# Designing a minibinder for the SUPPRESSOR OF QUENCHING 1 thioredoxin domain

The target is the thioredoxin domain of chloroplastic SUPPRESSOR OF QUENCHING 1 from Arabidopsis thaliana.

Target sequence: ALVGAKSPSFTQNQGEGRVQQFVDYIADLESKQTATTVPEFPSKLDWLNTAPLQFRRDLKGKVVILDFWTYCCINCMHVLPDLEFLEKKYKDMPFTVVGVHSAKFDNEKDLDAIRNAVLRYDISHPVVNDGDMYMWRELGINSWPTFAVVSPNGKVIAQIAGEGHRKDLDDVVAAALT

Starting binder sequence: SLNIEAVGFKNYSELKDWYMNADSEEMEEFFKKNFPKATPMDVLQFAFAMHDAIYAKSDEEAERIMEEALKELFKRR

Backbone model:
Amino acid sequence: ALVGAKSPSFTQNQGEGRVQQFVDYIADLESKQTATTVPEFPSKLDWLNTAPLQFRRDLKGKVVILDFWTYCCINCMHVLPDLEFLEKKYKDMPFTVVGVHSAKFDNEKDLDAIRNAVLRYDISHPVVNDGDMYMWRELGINSWPTFAVVSPNGKVIAQIAGEGHRKDLDDVVAAALT
Amino acid sequence: SLNIEAVGFKNYSELKDWYMNADSEEMEEFFKKNFPKATPMDVLQFAFAMHDAIYAKSDEEAERIMEEALKELFKRR
């Protein structure tokens, strides 16, 4: 669901009008400054597929999907084609996916094991090892997978849990890029 | 099956249902009880095996996959 004040329902599929509803929602949310500012990644976390990223530096002006996942999670693997679709669709726009590995238990925190999972499942987007679950707790995440969508201004505009949300993510990203 | 039963499940189907619904505490307790010396790579290999078994073309193949994976984990007890 979208965060902040009352938001459009993801169960209302209005076609072309839905993206405009999200545009209006995002504009309203940011004008009232009620949206949560995304917390910055802690500076000492390990990264895969990229040098370390910062919202205030590298991701400024981009729409970002944060994908909260762990490798003991079949549903997290089921959503990878959805993310790949978005990455291809928006490859020439200011958009990126960042996988936030959020260990289910201590034995999933190991960077080498996470790297092997990233390789096995052909994940090409940036991945950060949130081993202490800082990003998870700060954004109130409670299940795997969960997506948080961050606007170009660093505001959390949507949080969507579970699989089956390709169209919802696509519409929100399209709106945030407008 | 022998190894699946040794870790507390009647069959592959019960193991699969557990894996798909297990929370952090259940996962930690499973490995602490059954494989206290498992390394992060051992846990990863268990996850790979479970995911392969879930996509297997038959329950017989899935059971074989998990029997072999658990056999390897038992070598580290």

All structures and binding outcomes here are computed predictions, not laboratory measurements.

## Candidate 1

Problem: How do the binder mutations Met20Lys and Thr39Asp affect the starting design?

Solution: The candidate ranks better and becomes the working design. In helix 2, Lys20 rests against target Ile74 as methionine did, plausibly using its hydrocarbon stem. Loop residue 39 begins to graze target Asn107, while binder Tyr19 loses its hydrogen bond to target Cys73. These contacts do not clearly explain the gain.

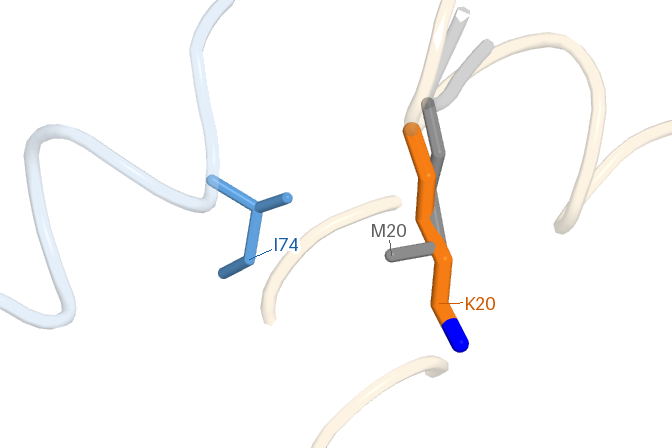
Met20Lys beside target Ile74, with the old side chain gray, the new one orange and the target blue. In every panel, a dashed line is a polar contact in that particular model; the discussion ignores those that don't recur across predictions.

## Candidate 2

Problem: What follows from Ala22Phe in a loop and Phe31Val in helix 3?

Solution: The pair is computed to be unfavorable and is dropped. Position 22 trades a backbone hydrogen bond with target Lys104 for packing against target Cys72. Val31 still meets target Phe105, though probably with less surface than a ring offers. Either change could be responsible.

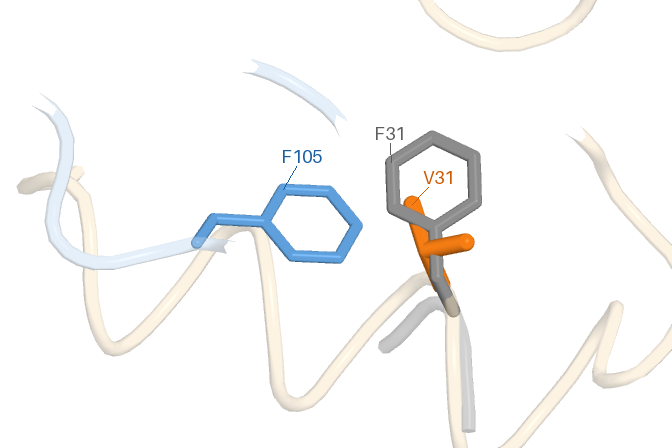
Phe31Val beside target Phe105.

## Candidate 3

Problem: How do His51Met and Ile54Met, both in helix 4, fare?

Solution: They rank about level with the working design, which stays. Both methionines keep the earlier contacts with target Ile74. Met51 also retains target Met77 and replaces a hydrogen bond to target Tyr121 with packing, suggesting that this largely hydrophobic patch accepts either arrangement.

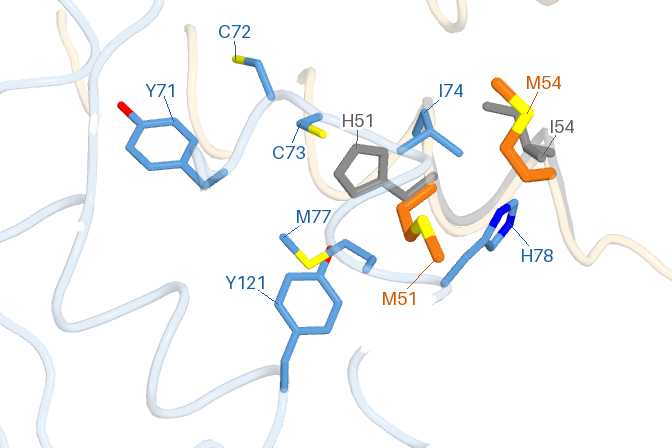
His51Met and Ile54Met with target Ile74, Met77 and Tyr121.

## Candidate 4

Problem: What happens when helix 4 receives Met41Glu, Phe48Asp and Tyr55Phe?

Solution: The candidate ranks far worse and is discarded. Previously, Met41 met target Ala113, Phe48 lay against target Ala117, Arg120 and Tyr121, and Tyr55 hydrogen-bonded to target His78. The variant cannot be placed reliably, so its contacts are unknown. Charging two hydrophobic positions and removing a hydroxyl may all contribute.

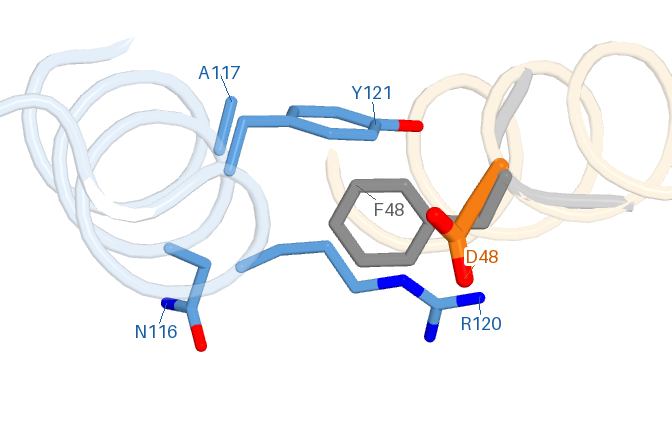
Phe48Asp laid onto the earlier design's pose, with target Asn116, Ala117, Arg120 and Tyr121.

## Candidate 5

Problem: Where does Phe31Leu with Phe48Glu rank?

Solution: It ranks far worse, and the working design stands. No dependable binding arrangement emerges. The binder gives up the ring against target Phe105 and the ring beside target Arg120 and Tyr121. Glutamate could in principle pair with arginine, but apparently that cannot offset these losses.

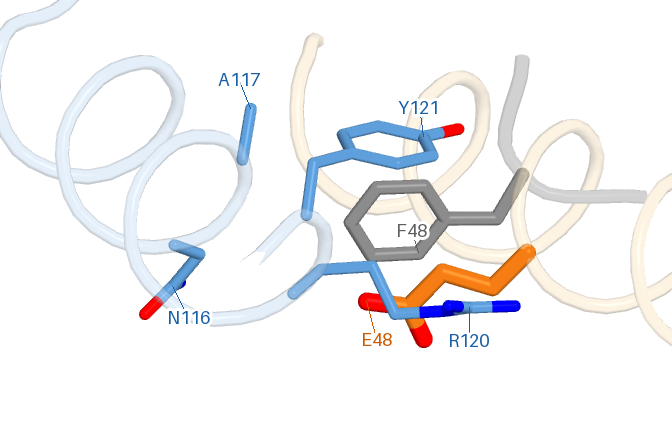
Phe48Glu with target Asn116, Ala117, Arg120 and Tyr121.

## Candidate 6

Problem: What is the effect of Pro40Val and Phe48Trp in helix 4?

Solution: The pair is computed to be strongly unfavorable and is rejected. The binder's position becomes uncertain. Tryptophan is aromatic but may be too bulky for the Phe48 site, while replacing the proline that touched target Asp110 may alter the start of the helix.

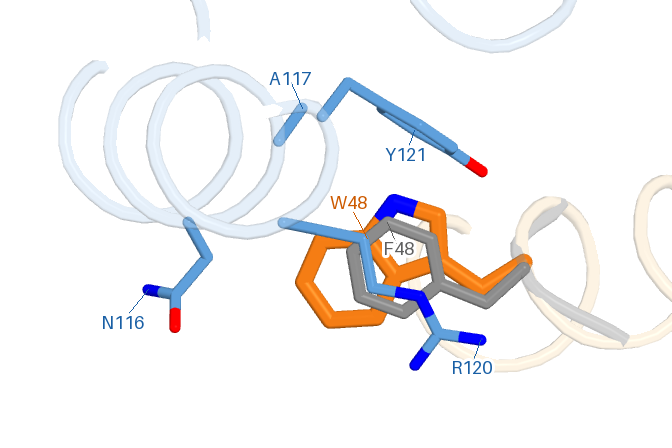
Phe48Trp with target Asn116, Ala117, Arg120 and Tyr121.

## Candidate 7

Problem: How does the design respond to Leu44Val in helix 4 and Arg76Lys in helix 5?

Solution: It ranks better, and both mutations are carried forward. Val44 keeps target Tyr71 and Ala113 but gives up Asn116 and Ala117. Binder Phe48 now reaches target Asn116, and binder Met41 reaches target Asp112. The smaller valine may let its neighbors settle closer. Position 76 has no stable target contact before or after, though its contribution cannot be excluded.

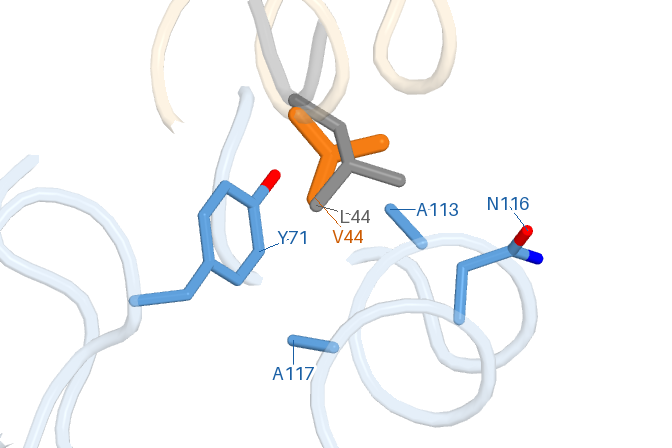
Leu44Val with target Tyr71, Ala113, Asn116 and Ala117.

## Candidate 8

Problem: What do Pro40Lys, Gln45Phe and Phe48Leu do together in helix 4?

Solution: They rank far worse and are not kept. Before, Pro40 met target Asp110, Gln45 only brushed target Asn116, and Phe48 spanned the target helix from Asn116 to Tyr121. The new contacts cannot be modelled with confidence. Leucine may be a poor substitute for a flat ring, but the accompanying mutations cloud that reading.

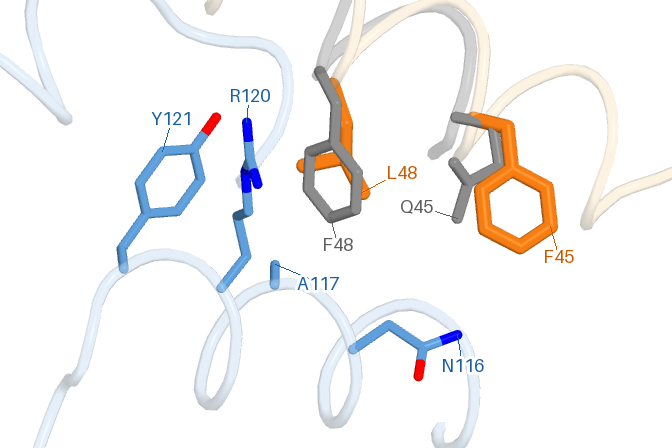
Phe48Leu and Gln45Phe with target Asn116, Ala117, Arg120 and Tyr121.

## Candidate 9

Problem: How do Tyr19Phe in helix 2 and Met27Phe in helix 3 compare with the working design?

Solution: They are computed to be highly unfavorable and are dropped. Both positions still touch target Cys72, and position 27 keeps target Phe105, so the contacts explain little. The missing hydroxyl, or a rigid ring replacing flexible methionine, might matter.

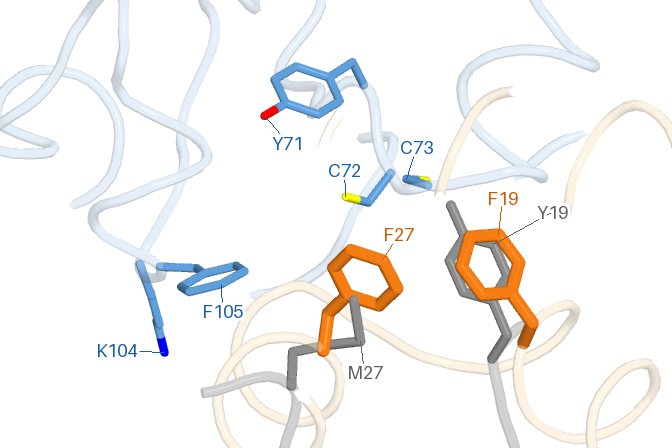
Met27Phe and Tyr19Phe with target Cys72, Cys73 and Phe105.

## Candidate 10

Problem: What comes of Ala22Gln and nearby Ser24Tyr?

Solution: This candidate ranks worse and is set aside. Gln22 hydrogen-bonds to the target backbone at Cys72 and Ile74, and Tyr24 spreads over a target patch including Phe105 and Trp144. However, both positions lose their hydrogen bonds to target Lys104, and binder Phe31 leaves target Phe105. The added bulk may displace more useful interactions.

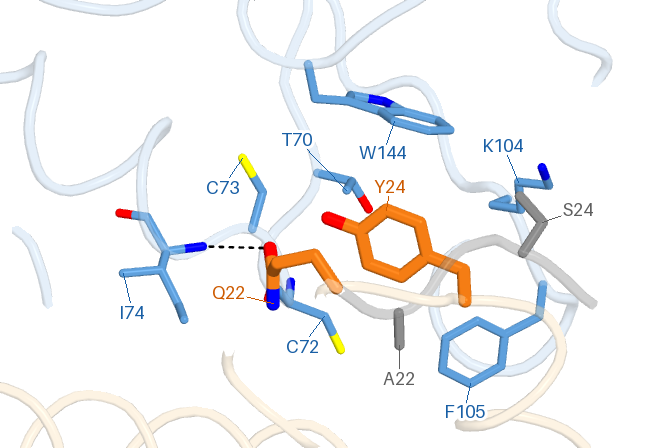
Ser24Tyr and Ala22Gln with target Cys72, Ile74, Lys104, Phe105 and Trp144.

## Candidate 11

Problem: How does Glu28Trp in helix 3 fare with Ala47Asn in helix 4?

Solution: The pair ranks far worse, leaving the working design unchanged. Trp28 removes a like-charge encounter with target Asp106 and meets target Phe105. Asn47 keeps alanine's contacts with target Tyr71 and Cys72 and adds a hydrogen bond to the Tyr71 backbone, but binder Ala22 loses its bond to target Lys104. A larger polar residue at 47 may crowd a close fit, though tryptophan could also be at fault.

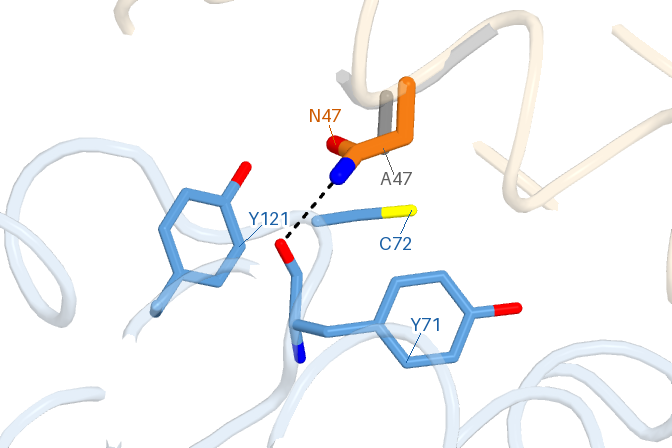
Ala47Asn with target Tyr71, Cys72 and Tyr121.

## Candidate 12

Problem: What results from Leu2Arg, Tyr55Glu and the reversion Asp39Thr?

Solution: The combination is computed to be favorable and becomes the working design. In helix 4, Glu55 sheds tyrosine's packing against target Ile74 and His78 but keeps a hydrogen bond to that histidine, a suitable partner for a carboxylate. Position 2 still lacks a lasting contact, and position 39 still grazes target Asn107. Binder Tyr19 regains its bond to target Cys73, and binder His51 again meets target Met77. No single mutation can be credited.

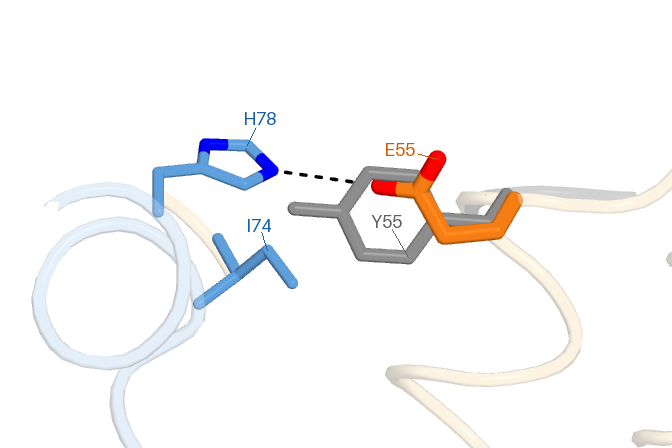
Tyr55Glu with target Ile74 and His78.

## Candidate 13

Problem: Where do Glu28Ile, Phe48Ile and His51Met place the design?

Solution: It ranks far worse, and none is kept. Position 28 still touches target Phe105, and Met51 again swaps a hydrogen bond to target Tyr121 for packing. Ile48 holds target Arg120 and Tyr121 but loses Asn116 and Ala117. Since His51Met appears tolerated in candidate 3, reduced coverage at 48 is a likely cause.

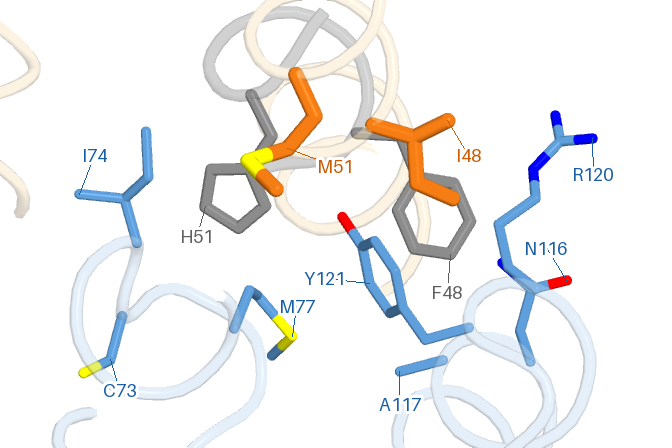
His51Met and Phe48Ile with target Ile74, Met77, Asn116, Ala117, Arg120 and Tyr121.

## Candidate 14

Problem: What is the outcome of Tyr19Asn, Ile54Asn and Glu55Ile?

Solution: The set is computed to be very unfavorable and is discarded. Asn19 touches target Ile74 but lacks tyrosine's hold on target Cys72 and Cys73. Asn54 stays against target Ile74 and hydrogen-bonds to target His78, while Ile55 has no stable partner. Small polar side chains may cover this hydrophobic region poorly.

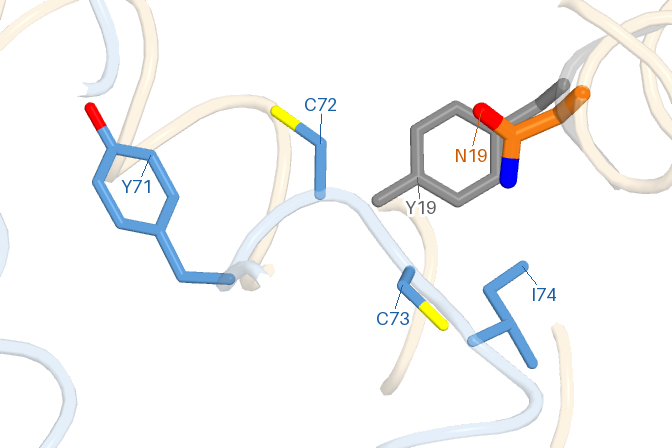
Tyr19Asn with target Tyr71, Cys72, Cys73 and Ile74.

## Candidate 15

Problem: How do Ala22Trp and Met41Ile affect the ranking?

Solution: It is essentially unchanged, so the working design stays. Trp22 exchanges the backbone bond to target Lys104 for packing against target Thr70, Cys72, Cys73 and Trp144. Ile41 keeps target Asp112 and Ala113 but loses Asn116, and binder Lys20 leaves target Ile74. Gains and losses may cancel.

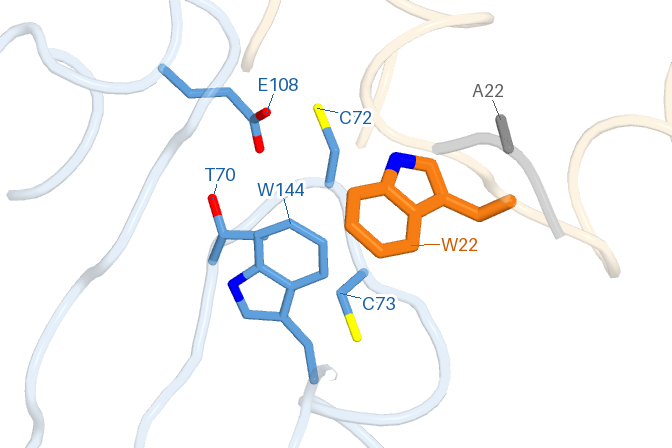
Ala22Trp with target Thr70, Cys72, Cys73 and Trp144.

## What the target wants

Candidate 12 is the best design and ranks far better than the start. It carries Leu2Arg, Met20Lys, Leu44Val, Tyr55Glu and Arg76Lys, and its interface is predicted with confidence.

Final binder sequence: SRNIEAVGFKNYSELKDWYKNADSEEMEEFFKKNFPKATPMDVVQFAFAMHDAIEAKSDEEAERIMEEALKELFKKR

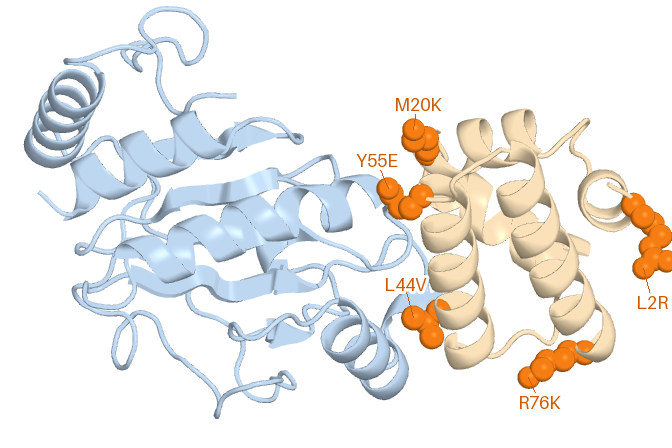
The final complex, with the target pale blue, the binder pale orange and side chains that differ from the start as orange spheres.

Because the mutations come in groups, preferences at single positions are inferences. Along binder helix 4, the predictions favor Phe48 against target Asn116, Ala117, Arg120 and Tyr121, with compact Val44 and Ala47 beside target Tyr71. Binder His51 and Ile54 cover target Ile74, where a pair of methionines is also tolerated. Acidic binder residues complete this face: Asp52 forms a salt bridge with target Arg120, and Glu55 hydrogen-bonds to target His78.

Elsewhere, the predictions favor keeping binder Tyr19 at target Cys72 and Cys73, hydrophobic binder Met27 and Phe31 on target Phe105, and hydrogen bonds from binder Ala22 and Ser24 to target Lys104. They argue against adding bulk merely to gain contacts, and especially against replacing binder Phe48 or Tyr19, since every candidate that changes either ranks far worse.